# Interface mutations in a nanobody modelled against archaeal translation initiation factor 2α

The target was the alpha subunit of translation initiation factor 2 from Pyrococcus abyssi, and the binder was a 124-residue nanobody.

Target sequence: AREYPEEGEFVVATVKRIHNYGAFLELDEYPGKEAFMHISEVASTWVRNIRDYLKEGQKVVAKVIRVDPRKGHIDLSLRRVTQQQRKAKLQEFKRAQKAENLLKLAAEKLGKDFETAWREVWVPLEEEWGEVYAAFEDAAKDGIDVLKGHVPDEWLPVLKEIIDNYVEVPTVTIDAEFEITVPKPNGVEIIKEALIRARDRANKEKDVEVKFTYLGAPRYRIDITAPDYYKAEEVLESIAEEILRVIKEAGGEATLLRKEK

Starting nanobody sequence: QVQLQESGGGLVQAGGSLRLSCAASGIIFRNFAMGWYRQAPGKEREFVAAITSGGSTYYADSVKGRFTISRDNAKNTVYLQMNSLKPEDTAVYYCAADLSGKWLRGVPDEYDYWGQGTQVTVSS

Computed backbone of the complex, before any changes:
């Protein structure tokens, strides 16, 4: 909760006033702070008309290039922000706003004002996780008890309810290929039944999704989405063992193909 | 669980009007930013309109002056009034909700929840 941003920091700012020589912006993350962006900092190319690049009310990601707390001056640059940096900062800002809204809802349900929720929940979780939404994601993945000892116990039931309803478990996706043949008149049906059964069994697990895609005989692609790479690999191994066993019992051949690079 | 259900789509002649509705269940509608997106066959999903939790509205250039987004927080519903419809407005229209309550750029990955969509077909 710093009063001023640091030089080099990426910030979300809202354009308030536009002039021929630059724009004044409010810092969304630093209440009450106004900053200036000189026209030379709006784009990497020469800017003839600043209004071709900025609109009043627009939110942008900008880099802080100068801070003078004595005079209250903050200078911003848009041109010094890469697309990757912009995307990362927007995601961070959005996650913070979502966490704040969820905490406001939790406070309402407990009959507490937001100042209390900030002090008792936001600050401790930010300190321990670095980002409050990340703490919510850990609680969604591993259960509300991960928050125990960090926030007062009275918050835990309401936070569990809110997190269960609103916070998605972050996931990863891996893929692999099978080569499968069954040299029988009904071989395709045998293969389909094996794949469907394996997929449907795996899809019953929380936060796991398996999809098969037919690539043309004898090739099948499997895509596995899971909470982390260890779980995704575990699911892949389990499915592969089942498919190899079932196909071999049916008189066929199955091979799991993994890319090494 | 937040659920979004669109309604109001259908077949209409060019120059006509439709009003789409999106009912939200699962609680804190007033804190959401709501949006409408559309996807024509073989094209990417594109932004149509958005309304923030505070009531500010945003529109794609292609629909400004013809479409109006509004919300009724008491009914947990967002609306899209579509006037002067053109054949190029034909698409599946999706309702979307953003828990942050803000509007940044209106890109799809800013939205946390999506409806199933409702078909709008504008005949010539």
């Amino acid at each position: 909760a710093r009063e001023y941003p640091e030089e080099g920091e990426f910030v979300v700012a809202t354009v308030k006033r536009i002039h021929n020589y630059g724009a004044f912006l409010e810092l969304d993350e630093y209440p009450g702070k106004e900053a200036f962006m000189h026209i030379s900092e709006v784009a990497s190319t020469w800017v003839r008309n600043i209004r071709d690049y900025l609109k009043e009310g627009q939110k942008v990601v900008a880099k802080v290039i100068r801070v003078d707390p004595r005079k209250g001056h903050i200078d911003l640059s848009l041109r010094r922000v890469t697309q990757q940096q912009r995307k990362a900062k927007l995601q961070e800002f959005k996650r913070a706003q979502k966490a704040e809204n969820l905490l406001k809802l939790a406070a309402e349900k407990l009959g507490k004002d937001f100042e209390t929720a900030w002090r008792e929940v936001w600050v401790p979780l930010e300190e321990e996780w670095g980002e409050v939404y990340a703490a919510f994601e850990d609680a969604a993945k591993d259960g509300i008890d991960v928050l125990k000892g960090h926030v007062p116990d009275e918050w835990l039931p309401v936070l569990k309810e809110i997190i269960d309803n609103y916070v998605e478990v972050p996931t990863v996706t891996i893929d692999a290929e099978f080569e499968i043949t069954v040299p029988k008149p009904n071989g395709v049906e045998i293969i389909k039944e094996a794949l469907i059964r394996a997929r449907d069994r795996a899809n019953k697990e929380k936060d796991v999704e398996v999809k098969f895609t037919y690539l043309g005989a004898p090739r099948y692609r499997i895509d596995i989405t899971a909470p982390d790479y260890y779980k995704a690999e575990e699911v892949l191994e389990s499915i592969a063992e089942e498919i190899l066993r079932v196909i071999k019992e049916a008189g066929g051949e199955a091979t799991l193909l993994r890319k090494e690079k | 669980q937040v659920q979004l259900q669109e309604s109001g789509g259908g077949l209409v002649q060019a120059g006509g009007s439709l009003r789409l509705s999106c009912a939200a269940s699962g609680i804190i509608f007033r804190n959401f930013a709501m949006g409408w997106y559309r996807q024509a066959p073989g094209k990417e999903r594109e932004f149509v309109a958005a309304i923030t939790s505070g009531g500010s509205t945003y529109y794609a250039d292609s629909v400004k002056g013809r479409f109006t987004i509004s919300r009724d927080n008491a009914k947990n519903t967002v609306y899209l009034q579509m006037n002067s419809l053109k054949p190029e407005d034909t698409a599946v229209y999706y309702c979307a909700a953003d828990l942050s309550g803000k509007w940044l750029r209106g890109v799809p990955d800013e939205y946390d929840y999506w409806g199933q969509g409702t078909q709008v077909t504008v005949s010539s």

Residues were numbered sequentially along each chain, not by an antibody scheme. All structures were predicted computationally, and all outcomes were computed from their interfaces rather than measured.

The site was largely helical and rich in lysine. In the starting model, the binder's CDR1 lay against target Leu105, Glu108 and Tyr166. CDR3 followed the target's helical surface from Arg86 to Asn101 and reached Lys59 on a nearby strand. Each step was compared with the parent sequence, meaning the best design up to that point.

## Step 1: leucine 104 to tyrosine

Consider leucine 104 to tyrosine in CDR3, which tended to worsen predicted binding. The leucine had rested against target Lys59 and Phe93, whereas the tyrosine variant could not be placed reliably. A hydroxyl group may have been hard to accommodate on this patch, although there were no dependable contacts to confirm it. The parent sequence was kept.

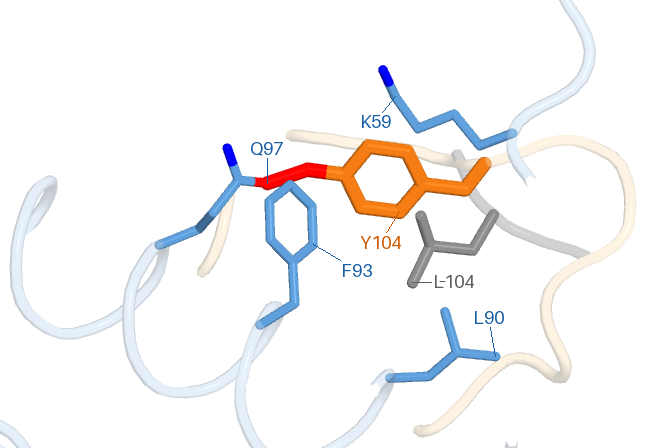
Leucine 104 to tyrosine, with the old side chain in gray, the new one in orange, and target Lys59, Leu90, Phe93 and Gln97 in blue. Dashes in these pictures mark polar contacts in a single prediction; only those that persist from model to model count as bonds in the text.

## Step 2: leucine 104 to lysine

With leucine 104 mutated to lysine, predicted affinity fell sharply relative to the parent sequence. The leucine's packing against target Lys59 and Phe93 gave way to an uncertain binding geometry. A positive charge probably suited neither the aromatic ring nor the neighbouring lysine, and the mutation was discarded.

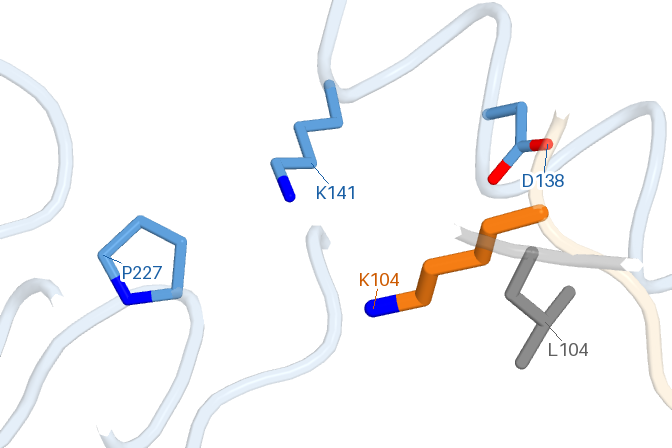
Leucine 104 to lysine, with the previous binder superposed on the new pose and target Asp138, Lys141 and Pro227 drawn.

## Step 3: leucine 104 to phenylalanine

For the binder carrying leucine 104 to phenylalanine, predicted association was favored over the parent sequence. The ring kept the contacts with target Lys59 and Phe93 and extended to Leu90 and Lys94. Taken with the tyrosine and lysine results, this suggested a preference for a broad, wholly nonpolar side chain.

Nearby, binder Arg105 exchanged its packing against the like-charged target Arg86 for a backbone hydrogen bond to that residue. Binder Ile27 and Val107 gained contact with target Leu105 and Leu90, respectively, while binder Phe32 left target Tyr166. This variant became the parent sequence.

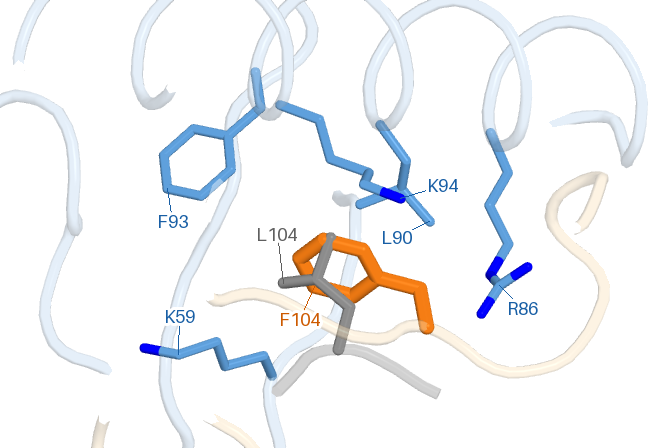
Leucine 104 to phenylalanine, with target Lys59, Arg86, Leu90, Phe93 and Lys94.

## Step 4: lysine 102 to tryptophan

In this model, lysine 102 to tryptophan in CDR3 appeared to leave the nanobody worse at binding. The lysine had lain against target Phe93 and Gln97, close to the positive charge of target Lys59. The binder now adopted a different pose, with the tryptophan against target Val12, Lys59, Val60, Val61 and Leu90. The indole may have been too bulky for the original arrangement, and it was not retained.

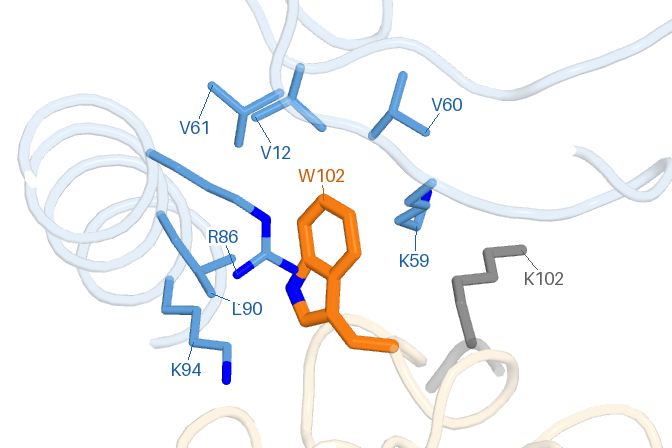
Lysine 102 to tryptophan, with the previous binder superposed on the new pose and target Val12, Lys59, Val60, Val61 and Leu90 drawn.

## Step 5: lysine 102 to tyrosine

Upon mutation of lysine 102 to tyrosine, the complex was predicted to form more readily. Tyrosine preserved the contacts with target Phe93 and Gln97 and lay against target Lys59, where two like charges had previously met. The gain plausibly came from relieving that repulsion with a ring that still fitted the existing pose. The mutation was carried forward.

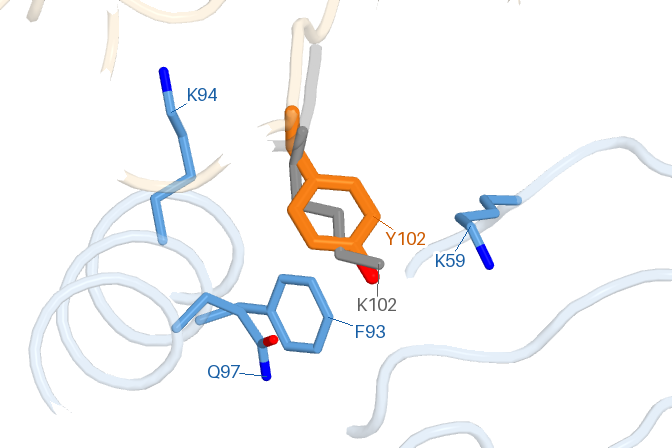
Lysine 102 to tyrosine, with target Lys59, Phe93, Lys94 and Gln97.

## Step 6: leucine 99 to histidine and glutamate 110 to tryptophan

Consider leucine 99 to histidine together with glutamate 110 to tryptophan, a CDR3 pair that greatly worsened predicted binding. Binder Leu99 had nestled against target Lys98 and Leu102 and made a backbone hydrogen bond to target Asn101. Of these partners, histidine kept only Lys98, and it also touched target Lys94 and hydrogen-bonded to its backbone. At binder position 110, a hydrogen bond to target Gln91 was replaced by packing against target Leu90 and Lys94 and a backbone hydrogen bond to the latter.

The binder shifted, gaining a salt bridge from its Asp61 to target Lys55 but losing contact between its Val2 and target Tyr166. Loss of the leucine's anchoring was a plausible cause, though the two mutations were not separated. Neither was kept.

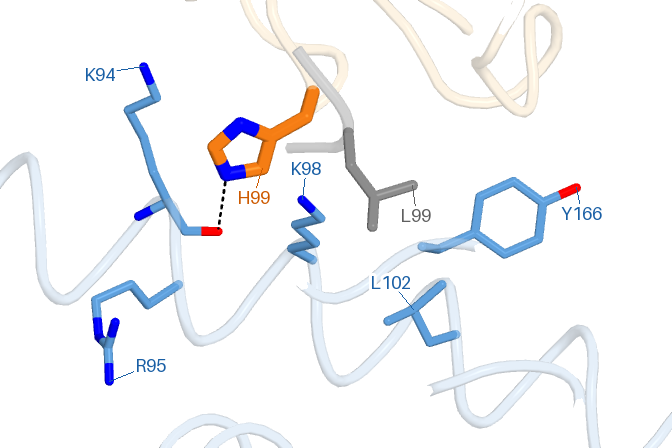
Leucine 99 to histidine, with target Lys94, Arg95, Lys98, Leu102 and Tyr166.

## Step 7: asparagine 31 to tyrosine and arginine 105 to glutamate

In the variant combining asparagine 31 to tyrosine in CDR1 with arginine 105 to glutamate in CDR3, predicted affinity increased slightly relative to the parent sequence. Tyrosine retained the asparagine's contact with target Asn101, reached target Lys104 and hydrogen-bonded to target Glu108. Glutamate made a backbone hydrogen bond to target Arg86, as the arginine had. Binder Phe104 also gained contact with target Val12, while binder Pro108 left target Lys87.

Either the ring's longer reach or an acidic group near a basic surface could have accounted for the small gain. Both mutations entered the parent sequence.

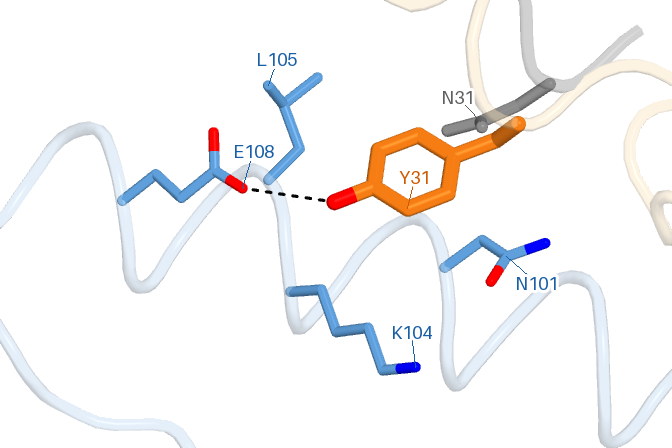
Asparagine 31 to tyrosine, with target Asn101, Lys104, Leu105 and Glu108.

## Step 8: serine 100 to glutamine

For the binder carrying serine 100 to glutamine in CDR3, modelled association was strongly disfavored relative to the parent sequence. Serine had fitted against target Lys94 and Lys98, with a backbone hydrogen bond to target Asn101. Glutamine instead touched and hydrogen-bonded to target Gln97. The binder moved, and CDR1 lost contacts with target Lys104, Leu105 and Glu108. The longer side chain probably lacked room so close to the helix, and serine was retained.

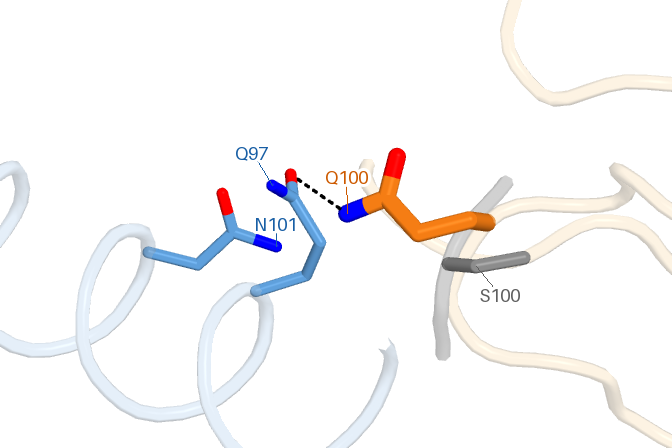
Serine 100 to glutamine, with the previous binder superposed on the new pose and target Gln97 and Asn101 drawn.

## Step 9: isoleucine 27 to glutamine

In this model, isoleucine 27 to glutamine in CDR1 left the nanobody no better or worse at binding. Packing against target Leu105 was exchanged for a hydrogen bond to target Lys109 and a backbone hydrogen bond to target Tyr166. Binder Gln1 gained a hydrogen bond to target Glu168, but binder Ile28 and Tyr31 lost their respective contacts with target Leu105 and Glu108. The gains and losses apparently cancelled, and the parent sequence stood.

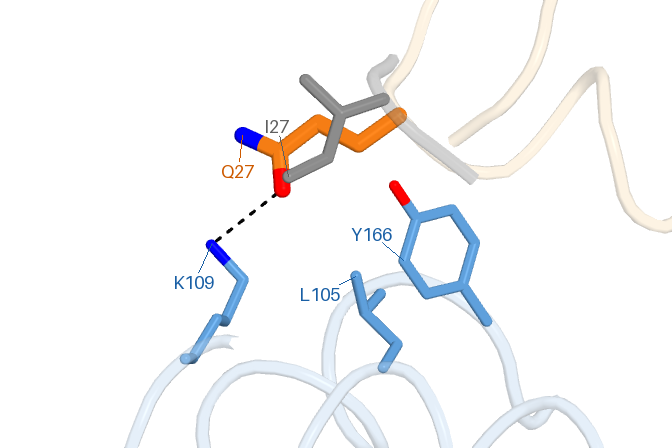
Isoleucine 27 to glutamine, with target Leu105, Lys109 and Tyr166.

## Step 10: leucine 99 to arginine

Upon mutation of leucine 99 to arginine, the complex was predicted to form far less readily. Leucine had sat against target Lys98 and Leu102, but the arginine variant yielded no trustworthy placement. A long cationic side chain was presumably ill suited to a nonpolar contact flanked by lysines. A need for hydrophobic packing here would also fit the histidine-containing variant of step 6. Leucine was retained.

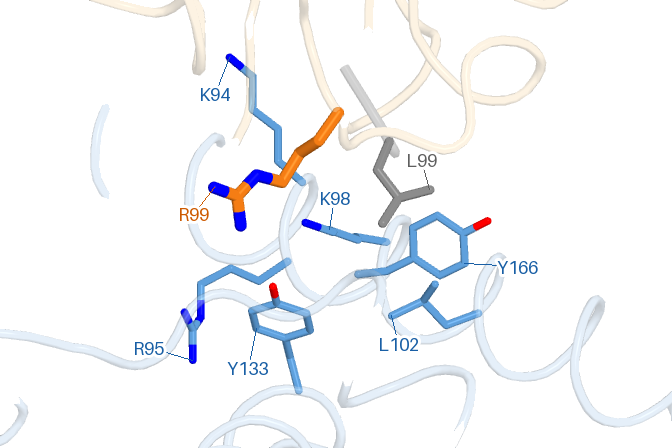
Leucine 99 to arginine, with target Lys94, Arg95, Lys98, Leu102, Tyr133 and Tyr166.

## Step 11: isoleucine 27 to aspartate

Consider isoleucine 27 to aspartate, which tended to improve predicted binding. Aspartate kept the isoleucine's contact with target Leu105, formed a salt bridge with target Lys109, and made backbone and side-chain hydrogen bonds to target Tyr166. Since neutral glutamine had reached the same lysine without benefit, charge pairing with preserved packing was the likely advantage. This variant became the parent sequence.

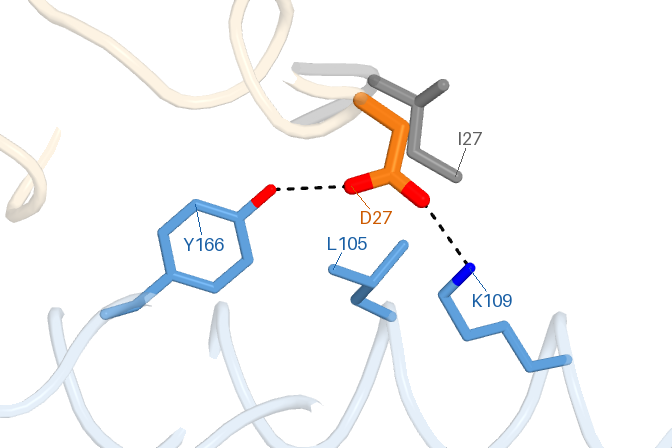
Isoleucine 27 to aspartate, with target Leu105, Lys109 and Tyr166.

## Step 12: valine 107 to tyrosine

With valine 107 mutated to tyrosine in CDR3, computed affinity roughly matched that of the parent sequence. Valine had only grazed target Arg86 and Leu90, whereas tyrosine lay against target Lys87, Leu90 and Lys94. Binder Asp109 gained a salt bridge with target Lys94, and binder Asp27 lost contact with target Leu105. The contacts did not clearly explain the lack of benefit, and the mutation was not adopted.

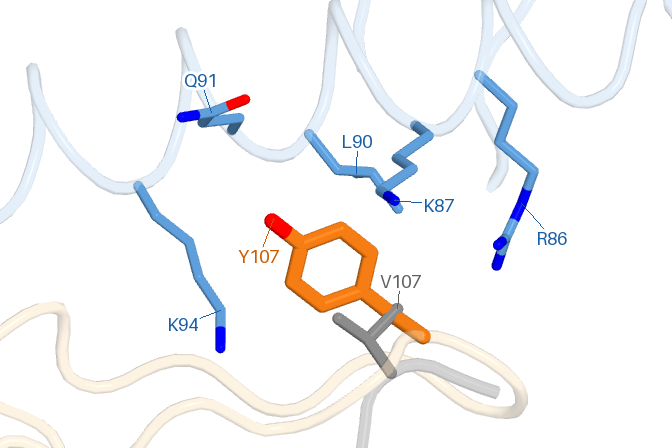
Valine 107 to tyrosine, with target Arg86, Lys87, Leu90, Gln91 and Lys94.

## Step 13: glycine 26 to valine

For the binder carrying glycine 26 to valine in CDR1, predicted association was on par with the parent sequence. Valine turned a glancing contact with target Tyr166 into packing, and binder Ile28 reached target Asn101 and Leu102. These gains may have been offset as binder Gln1 lost its backbone hydrogen bond with target Asn165 and binder Phe104 left target Val12. Glycine was retained.

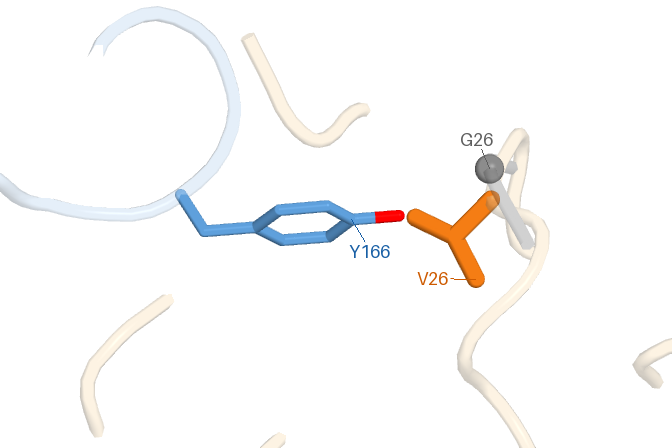
Glycine 26 to valine, with target Tyr166.

## Step 14: isoleucine 28 to leucine

In this model, isoleucine 28 to leucine in CDR1 appeared to leave binding essentially unchanged. Both isomers rested on target Leu105 and Tyr166, suggesting that this patch accepted either branching pattern. Elsewhere, CDR3 gained packing against target Leu90 and Lys98, while binder Asp27 lost a hydrogen bond to target Tyr166. The parent sequence was kept.

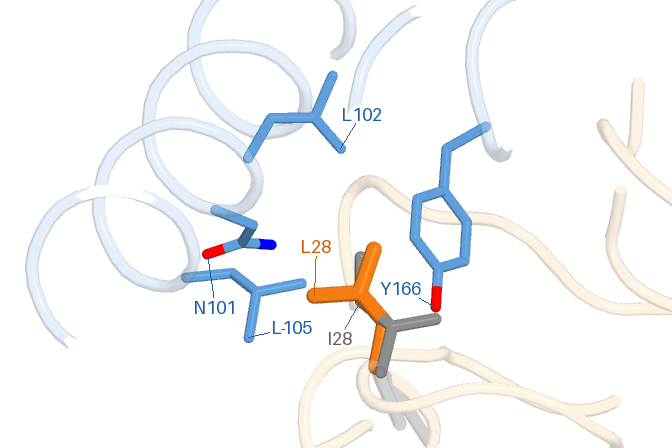
Isoleucine 28 to leucine, with target Asn101, Leu102, Leu105 and Tyr166.

## The combined mutations

The best design was that of step 11, which had a confidently modelled interface and was predicted to bind far better than the starting nanobody. It carried isoleucine 27 to aspartate, asparagine 31 to tyrosine, lysine 102 to tyrosine, leucine 104 to phenylalanine and arginine 105 to glutamate.

Final nanobody sequence: QVQLQESGGGLVQAGGSLRLSCAASGDIFRYFAMGWYRQAPGKEREFVAAITSGGSTYYADSVKGRFTISRDNAKNTVYLQMNSLKPEDTAVYYCAADLSGYWFEGVPDEYDYWGQGTQVTVSS

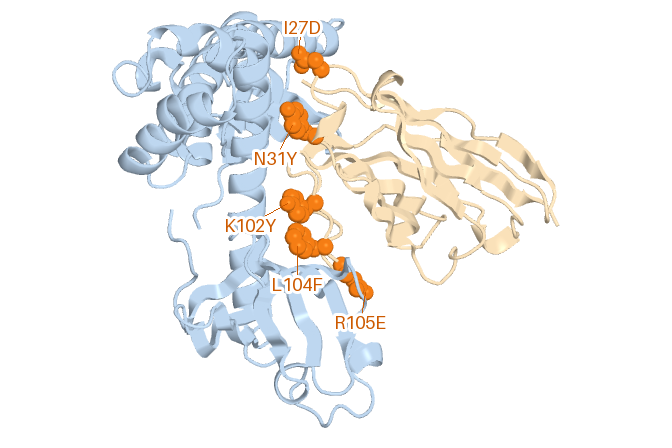
The whole final complex, with the target in pale blue, the binder in pale orange and the side chains that differ from the start as orange spheres.

## What the predictions favored

In CDR3, the predictions favored aromatic rings against target Lys59 and Phe93, specifically phenylalanine at binder position 104 and tyrosine at 102. They also favored a nonpolar leucine at 99 and a small serine at 100, both with backbone hydrogen bonds to target Asn101. In CDR1, they favored an aspartate at 27 facing target Lys109, and accepted either isoleucine or leucine at 28 against target Leu105 and Tyr166. Binder Tyr31 and Glu105 offered a slight benefit, assessed only as a pair. Salt bridges from binder Arg30 to target Glu108 and from binder Asp112 to target Lys98 appeared in both the starting and final models, but those positions were not varied.

The predictions argued against lysine or tyrosine at binder position 104, lysine or tryptophan at 102, arginine and possibly histidine at 99, and the longer glutamine at 100. Added bulk at 26 or 107 made new contacts without improving computed affinity. Overall, they favored side chains that matched the local shape and charge of this basic surface while leaving CDR3 seated against the helix.